Substitutions in a nanobody against thioredoxin

The target is thioredoxin from Gammaproteobacteria: MNTILDNPQIYSVSLDDFEQKVIEASRQRPVLVDLWADWCSPCIVIAPILSQVIAGFEGRVALAKVEVDEEDNMKLAGRYKVRGFPTVILFQNGEEKARFSGAQPASFINNFIQENAEF

The starting binder is a nanobody (VHH): QVQLAETGGGLVQPGGARTLSCAASESISSFEAIGWYRQAPGKPRELVAEITSSGSTTYGDSLKGRFTISRDNAANTVNLQMNNLAPEDTALYYCNAVKYTGGILRFYWGQGTQVTVSS

Predicted structure:
């Protein structure tokens, strides 16, 4: 990283930095949170689709990846009452705006962001 | 766009009572759930009480017995009766409403009303 700004579009998040990297960060641009696990086949399916869709927003939307089996991250799934994986949650201005669960095609995810975030 | 407006906050003495009210811009029966969350500075937003379209209620773990949520269909409001208030109940209280459409769960928030319990 040779730039002055360190504002990655896609990044990992844990319980310890969730407030900063998701809640507070969502005041600057919408943040999409992907709660996933490596044993979860639909999580593996949706991951590259999420990356592709996020790239299309050219930095206007961030993707925060939460691997629920690492550290204490399952507490985040509990906090947000996540009932299955993957669960994808859109945050903006410090608030949960909308969510969906399960693998979805790129067109669904793109529309999900466009319809529920303000740009 | 759904709009929610909270009233009833303010200063209260320990052991006191207060009723919060949430008015909605559409019928409260149109939501999957509607209720109250609270957030103290530096803490995550947490569930206080929620009532579903079928009338089922859920309360935050430590709040059961002191707080009661109810609907007022004539006023189109959802009310939170808070009794035996303590300094740890000091927080910004938000109305929240939830809709489910097309595989997407959408969350709506009010601006919040401050409740301050001072000794």
């Amino acid at each position: 990283m040779n730039t002055i700004l360190d504002n990655p579009q896609i990044y990992s998040v844990s319980l310890d930095d969730f407030e900063q990297k998701v809640i507070e960060a969502s005041r600057q641009r919408p943040v999409l949170v992907d709660l996933w696990a490596d044993w979860c086949s639909p999580c593996i399916v949706i991951a590259p689709i999420l990356s592709q869709v996020i790239a299309g927003f050219e930095g206007r939307v961030a993707l925060a990846k939460v691997e629920v089996d690492e550290e204490d991250n399952m507490k985040l799934a509990g906090r947000y009452k996540v009932r299955g994986f993957p669960t994808v949650i859109l945050f903006q201005n410090g608030e949960e705006k909308a969510r969906f669960s399960g693998a979805q095609p790129a067109s669904f995810i793109n529309n999900f962001i466009q319809e529920n975030a303000e740009f | 766009q759904v709009q929610l407006a909270e009233t009833g906050g303010g200063l209260v003495q320990p052991g006191g009572a207060r009723t919060l009210s949430c008015a909605a811009s559409e019928s409260i029966s149109s939501f999957e759930a509607i209720g109250w969350y609270r957030q103290a500075p530096g803490k995550p937003r947490e569930l206080v009480a929620e009532i579903t379209s079928s009338g089922s209620t859920t309360y935050g773990d430590s709040l059961k017995g002191r707080f009661t949520i109810s609907r007022d269909n004539a006023a189109n409001t959802v009310n939170l009766q808070m009794n035996n208030l303590a300094p740890e109940d000091t927080a910004l209280y938000y109305c929240n409403a939830v809709k489910y459409t097309g595989g997407i769960l959408r969350f709506y928030w009010g601006q919040g009303t401050q409740v301050t319990v001072s000794s």

Residues are numbered sequentially along each chain, with no antibody numbering scheme. All structures and binding outcomes here are computed predictions, not measurements.

The site centers on a target strand, E95 to F100, and the nearby helical residues F108, F112 and N116. The binder's CDR3 loop lies along the strand, with binder L105 and F107 making backbone hydrogen bonds to target R99 and K97, respectively. Binder I104 rests against target F108 and F112, while binder R106 reaches target E115 and N116. In the binder's framework, P44 touches target R79, R45 forms a salt bridge with target E95, and W109 lies against E95 and hydrogen-bonds to the backbone of target E96.

Each design is made from the running best, initially the starting nanobody, and compared with it.

1. According to the prediction, the I104->L + F107->L variant binds far worse than the running best. Before the change, binder I104 sits on target F108 and F112, and binder F107 covers target E96, K97 and R99. Afterward, the binder cannot be placed reliably. Both positions stay hydrophobic, so shape may matter, but neither substitution can be blamed alone.

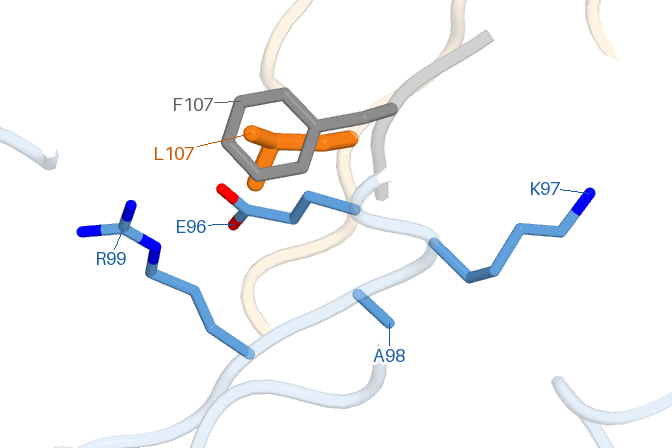
Binder F107->L beside target E96, K97, A98 and R99, with the old side chain gray, the new one orange and target residues blue. These views use one predicted model apiece and draw its polar contacts as dashes; the discussion ignores those that don't recur across predictions.

2. The G102->S + F107->Y substitutions sharply reduce predicted affinity. Binder G102 only grazes target F108 to begin with, and the variant has no dependable binding geometry. The added hydroxyl at 107 may fit poorly against the strand, or the loop may need glycine's flexibility.

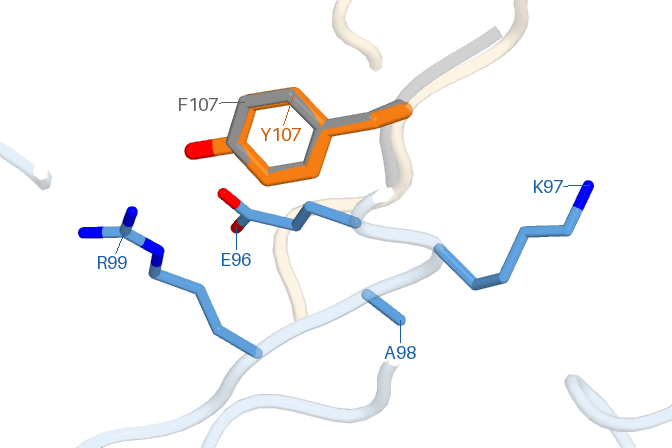
Binder F107->Y beside target E96, K97, A98 and R99.

3. Against the running best, L105->R + R106->K likely ties on predicted binding. Binder R105 keeps the backbone hydrogen bond to target R99 but loses the packing against it. Binder K106 gives up arginine's salt bridge to target E115 and hydrogen bond to N116, and only brushes target K97, A98 and N116. Those lost contacts appear dispensable here, but a tie is not carried forward.

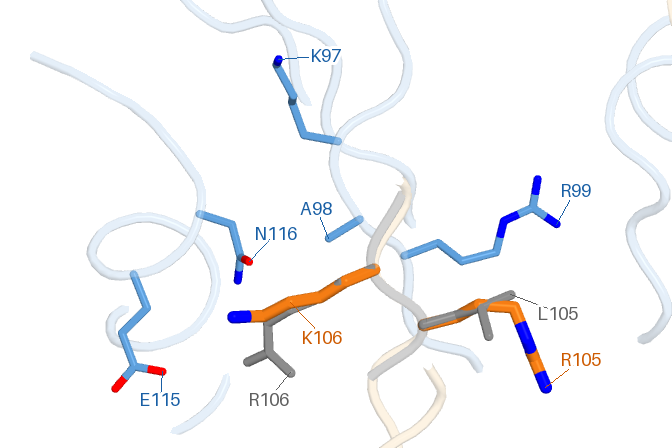
Binder L105->R + R106->K with target K97, A98, R99, E115 and N116.

4. Versus the running best, the G103->L variant is predicted to be the stronger binder. Glycine at this CDR3 position hardly reaches target R99 and F100, whereas leucine settles against target F108. Covering that aromatic ring with a hydrophobic side chain plausibly explains the gain. This design becomes the running best.

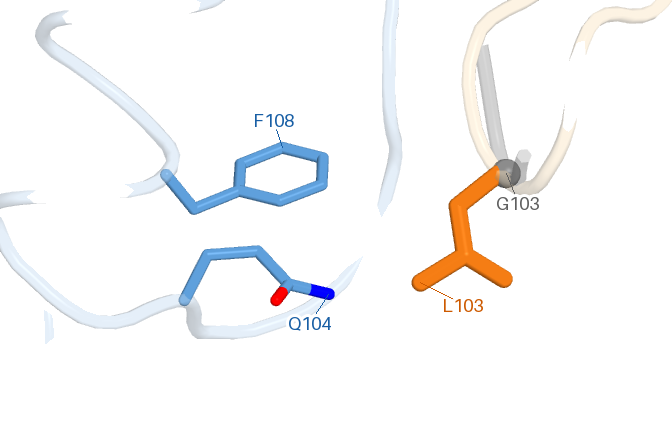
Binder G103->L with target Q104 and F108.

5. Introduce E50->Y and what you get is a steep decline in modelled binding. Binder E50, in CDR2, forms a salt bridge with K81 in a target loop, and with tyrosine no reliable complex emerges. Losing the negative charge is a likely cause, and the bulky ring may add to it.

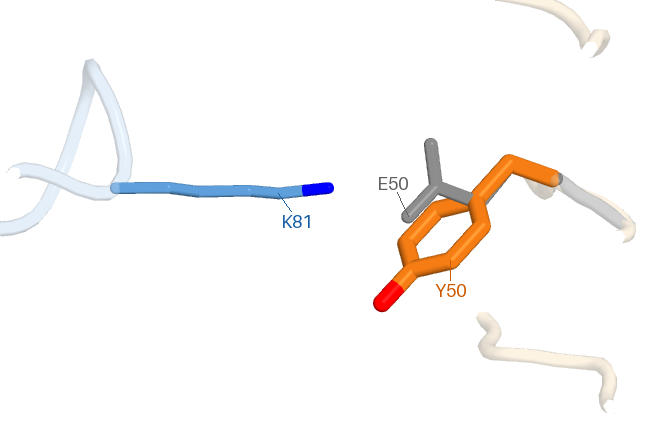
Binder E50->Y near target K81, overlaid on the earlier design's pose.

6. According to the prediction, the L105->Y variant binds about as well as the running best. Like leucine, tyrosine lies against target R99 and keeps the backbone hydrogen bond to it. New packing appears elsewhere, between binder R45 and target E95 and between binder F107 and target A98, without evident benefit. The binder keeps L105.

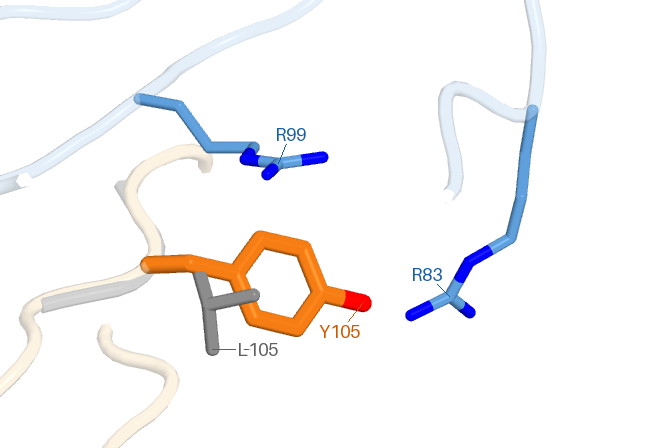
Binder L105->Y with target R83 and R99.

7. The L105->D + R106->S substitutions greatly reduce computed affinity. Binder D105 retains both contacts with target R99, while S106 loses the bonds to target E115 and N116. Lysine loses those too in design 3 and still ties, so charge is a more plausible explanation. This pair removes a positive charge and adds a negative one near the acidic target E115, though the two effects cannot be separated.

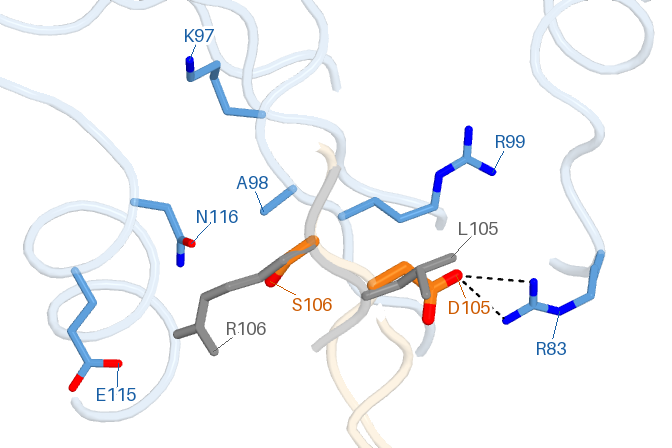
Binder L105->D + R106->S with target R83, K97, A98, R99, E115 and N116.

8. Against the running best, F107->M likely loses on predicted binding. Methionine keeps the backbone hydrogen bond to target K97 and still leans on E96, but the packing against target K97 and R99 disappears. A flat ring probably covers the aliphatic stems of these long side chains better than a slim, flexible chain does.

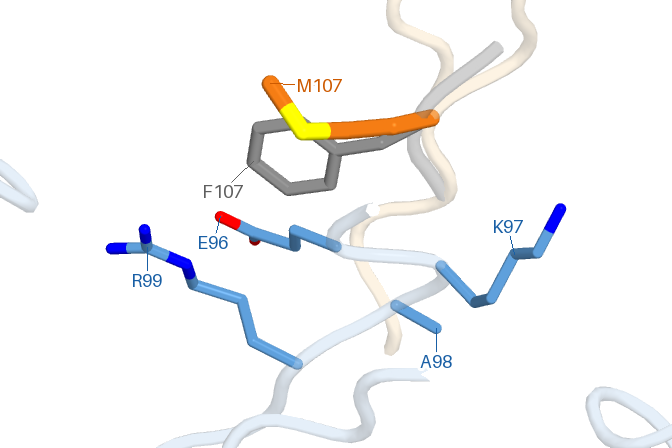
Binder F107->M beside target E96, K97, A98 and R99.

9. Versus the running best, the R106->L variant is expected to be much the weaker binder. Leucine cannot reproduce arginine's polar bonds to target E115 and N116, and the binder finds no convincing placement. Read alongside designs 3 and 7, this single substitution suggests that a positive charge at binder position 106 matters more than a particular bond.

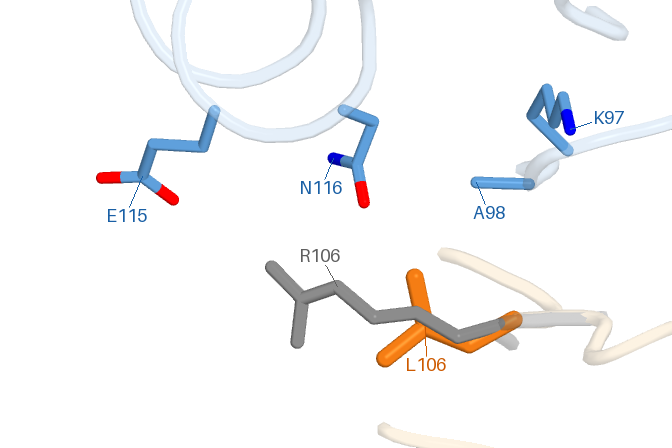
Binder R106->L near target K97, A98, E115 and N116, overlaid on the earlier design's pose.

10. Introduce L103->F and what you get is a decline in predicted binding. Phenylalanine rests on target F108 just as leucine does, so the contacts do not explain the loss. An aromatic residue on the target does not necessarily call for an aromatic partner.

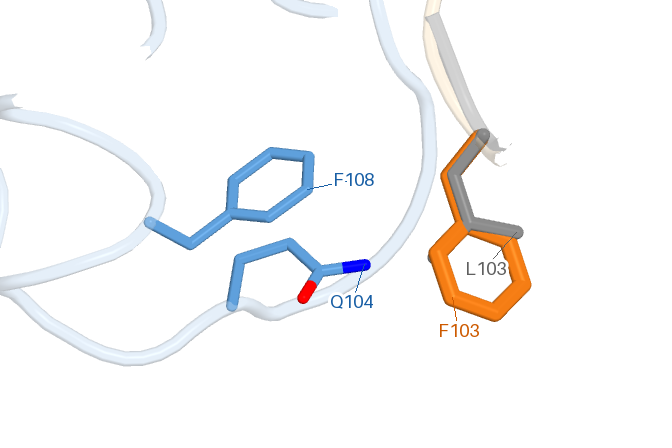
Binder L103->F with target Q104 and F108.

11. According to the prediction, the T58->D + R106->K variant binds better than the running best. Binder T58, in CDR2, has no lasting target contact, but D58 joins binder E50 in forming a salt bridge to target K81. Binder K106 trades the bonds to target E115 and N116 for glancing contacts while staying positive, and binder R45 gains packing against target E95. The new salt bridge is an appealing explanation, but neither substitution is tested alone. Both join L103 in the new running best.

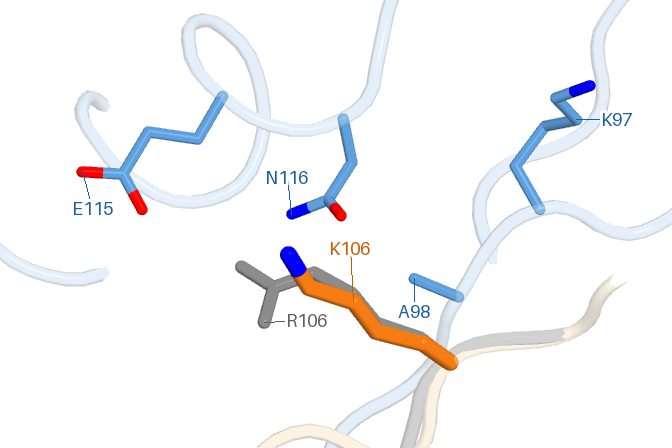
Binder R106->K with target K97, A98, E115 and N116.

12. The L105->K substitution is roughly neutral with respect to computed affinity. Lysine preserves the packing and the backbone hydrogen bond with target R99. Because that bond uses main-chain atoms, quite different side chains can presumably support it. The running best is unchanged.

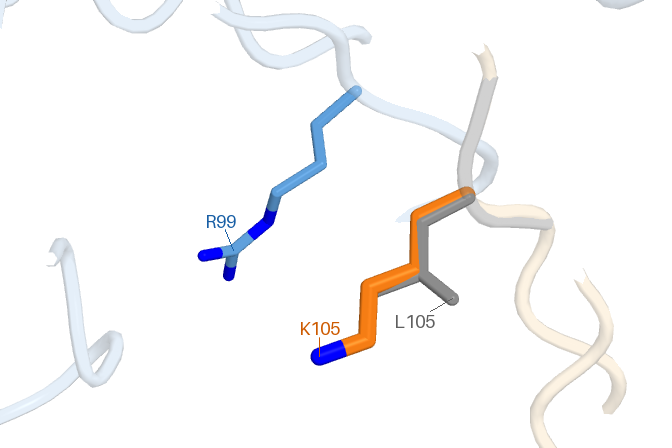
Binder L105->K with target R99.

13. Against the running best, S56->I + F107->M likely loses on modelled binding. Binder position 56, in CDR2, makes no consistent target contact with either side chain. Binder M107 again holds on to target E96 and the K97 backbone but loses the packing against K97 and R99. Design 8 suggests that methionine alone could account for the decline.

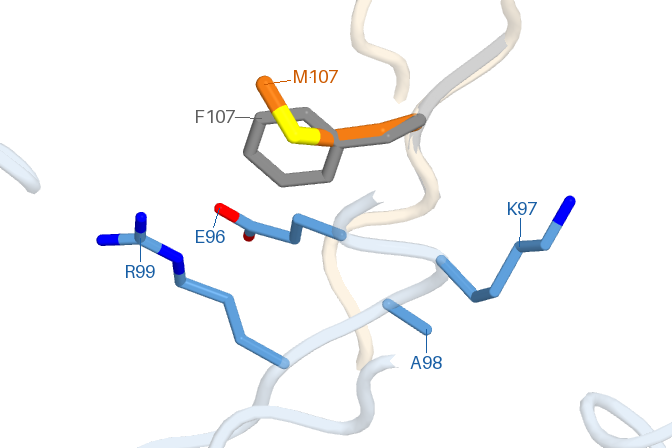
Binder F107->M with target E96, K97, A98 and R99.

14. Versus the running best, the E50->Q + L103->Y variant is predicted to be the weaker binder. Glutamine resembles glutamate in size but is uncharged, and the salt bridge to target K81 fades to a light touch. Binder Y103 still lies on target F108. Given designs 5 and 10, either substitution could contribute.

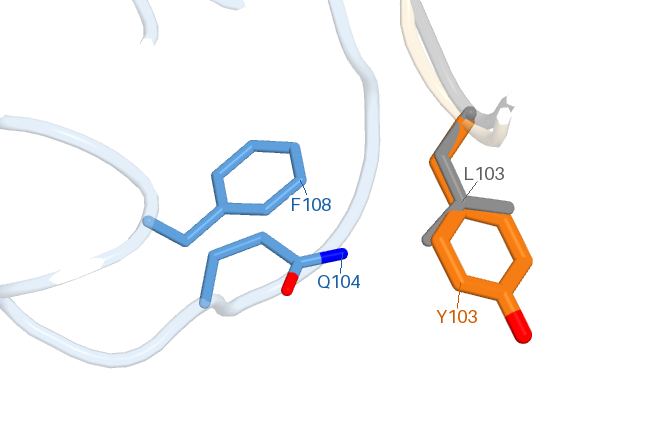
Binder L103->Y with target Q104 and F108.

15. Introduce F107->E and what you get is a large drop in predicted binding. The ring that spans target E96, K97 and R99 is gone, and no trustworthy bound arrangement remains. Although target K97 and R99 are basic, this spot seems to favor nonpolar packing over a countercharge. Target E96 may also repel the glutamate.

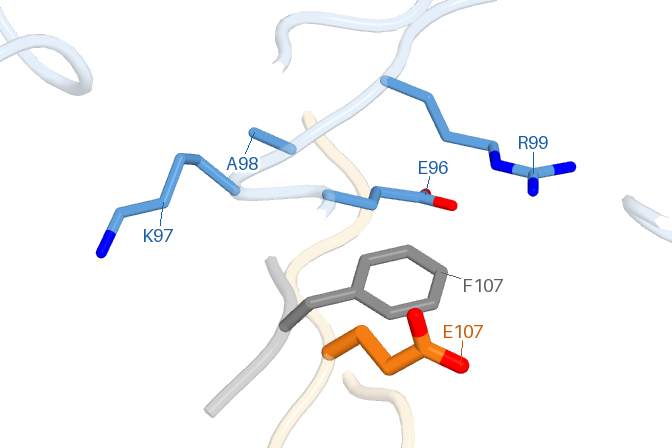
Binder F107->E beside target E96, K97, A98 and R99.

16. According to the prediction, the L105->T variant binds much like the running best. The smaller threonine loses the packing against target R99 but keeps the backbone hydrogen bond, and binder F107 picks up contact with target A98. This again points to a mainly backbone role for binder position 105, which remains leucine.

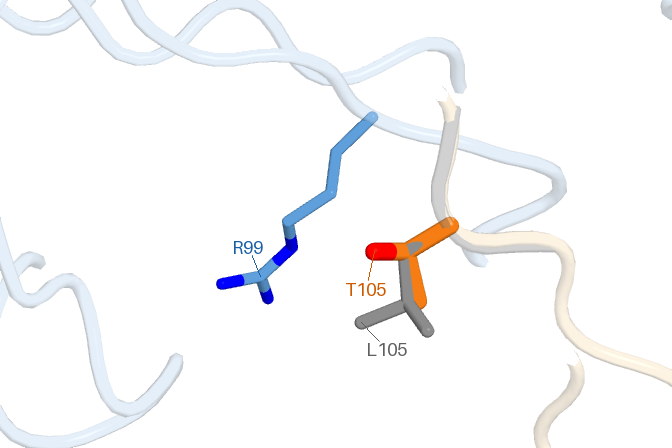
Binder L105->T with target R99.

17. The F107->M substitution, now made alone in the binder carrying D58 and K106, reduces predicted affinity. As before, contact with target E96 and the backbone bond to K97 survive, while packing against K97 and R99 is lost. The preference for phenylalanine thus persists despite the changes elsewhere.

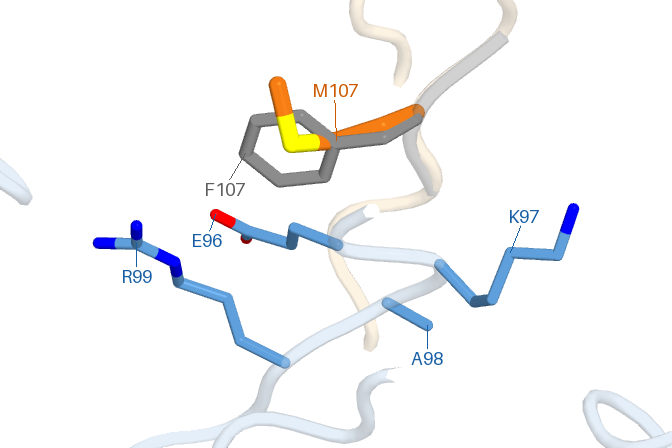
Binder F107->M near target E96, K97, A98 and R99.

18. Against the running best, E50->V + I104->M likely loses heavily on predicted binding. Binder M104 keeps isoleucine's contacts with target F108 and F112. Binder V50, however, loses the salt bridge to target K81 with nothing in its place, and binder R45 no longer packs against target E95. The lost charge is the more visible suspect, though methionine may contribute.

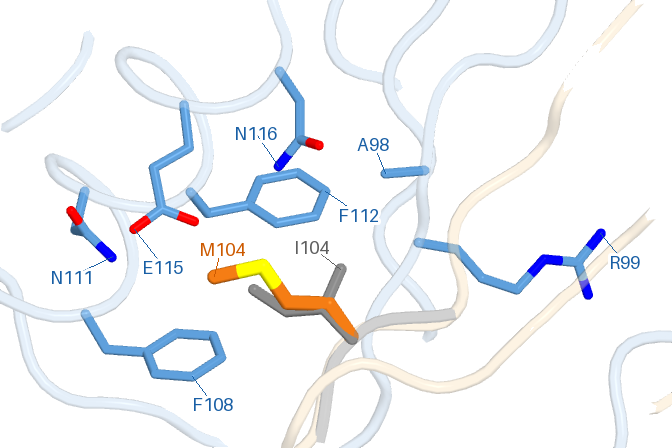
Binder I104->M with target residues including R99, F108, F112 and E115.

The best design overall is design 11, which carries T58->D + G103->L + R106->K. Its interface is modelled with confidence, and it is predicted to bind better than the starting nanobody.

Its sequence is: QVQLAETGGGLVQPGGARTLSCAASESISSFEAIGWYRQAPGKPRELVAEITSSGSTDYGDSLKGRFTISRDNAANTVNLQMNNLAPEDTALYYCNAVKYTGLILKFYWGQGTQVTVSS

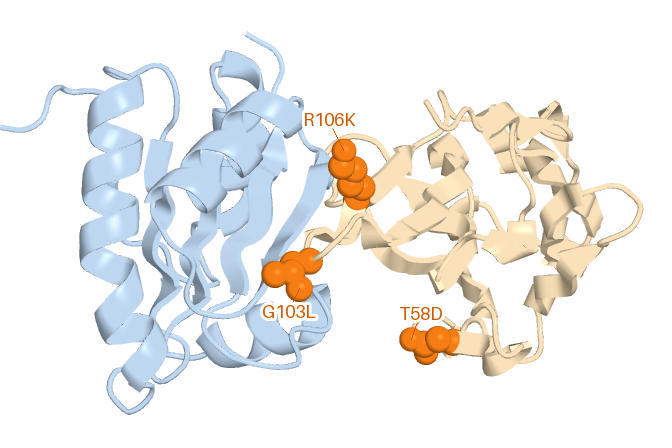
The whole final complex, with the target pale blue, the binder pale orange and the side chains that differ from the start as orange spheres.

Along the target strand, the predictions favor backbone pairing through binder positions 105 and 107, with phenylalanine at 107. Methionine and especially glutamate do worse there, and leucine and tyrosine appear only in losing pairs. Binder position 105 accepts leucine, tyrosine, lysine, threonine and, in a pair, arginine, while aspartate is suspect. Binder framework residues R45 and W109 hold target E95 and E96, and P44 ends up against target E19, but none of these is varied.

On the target helix, the predictions favor aliphatic side chains. Leucine at binder position 103 suits target F108 better than glycine or phenylalanine does. Isoleucine at 104, against target F108 and F112, is the cautious choice, since its replacements are never tested alone.

Around this packing, the predictions favor complementary charge: glutamate at binder position 50 and probably aspartate at 58 facing target K81, and lysine or arginine at binder position 106. They argue against removing the acid at 50, the positive charge at 106 or the phenyl ring at 107.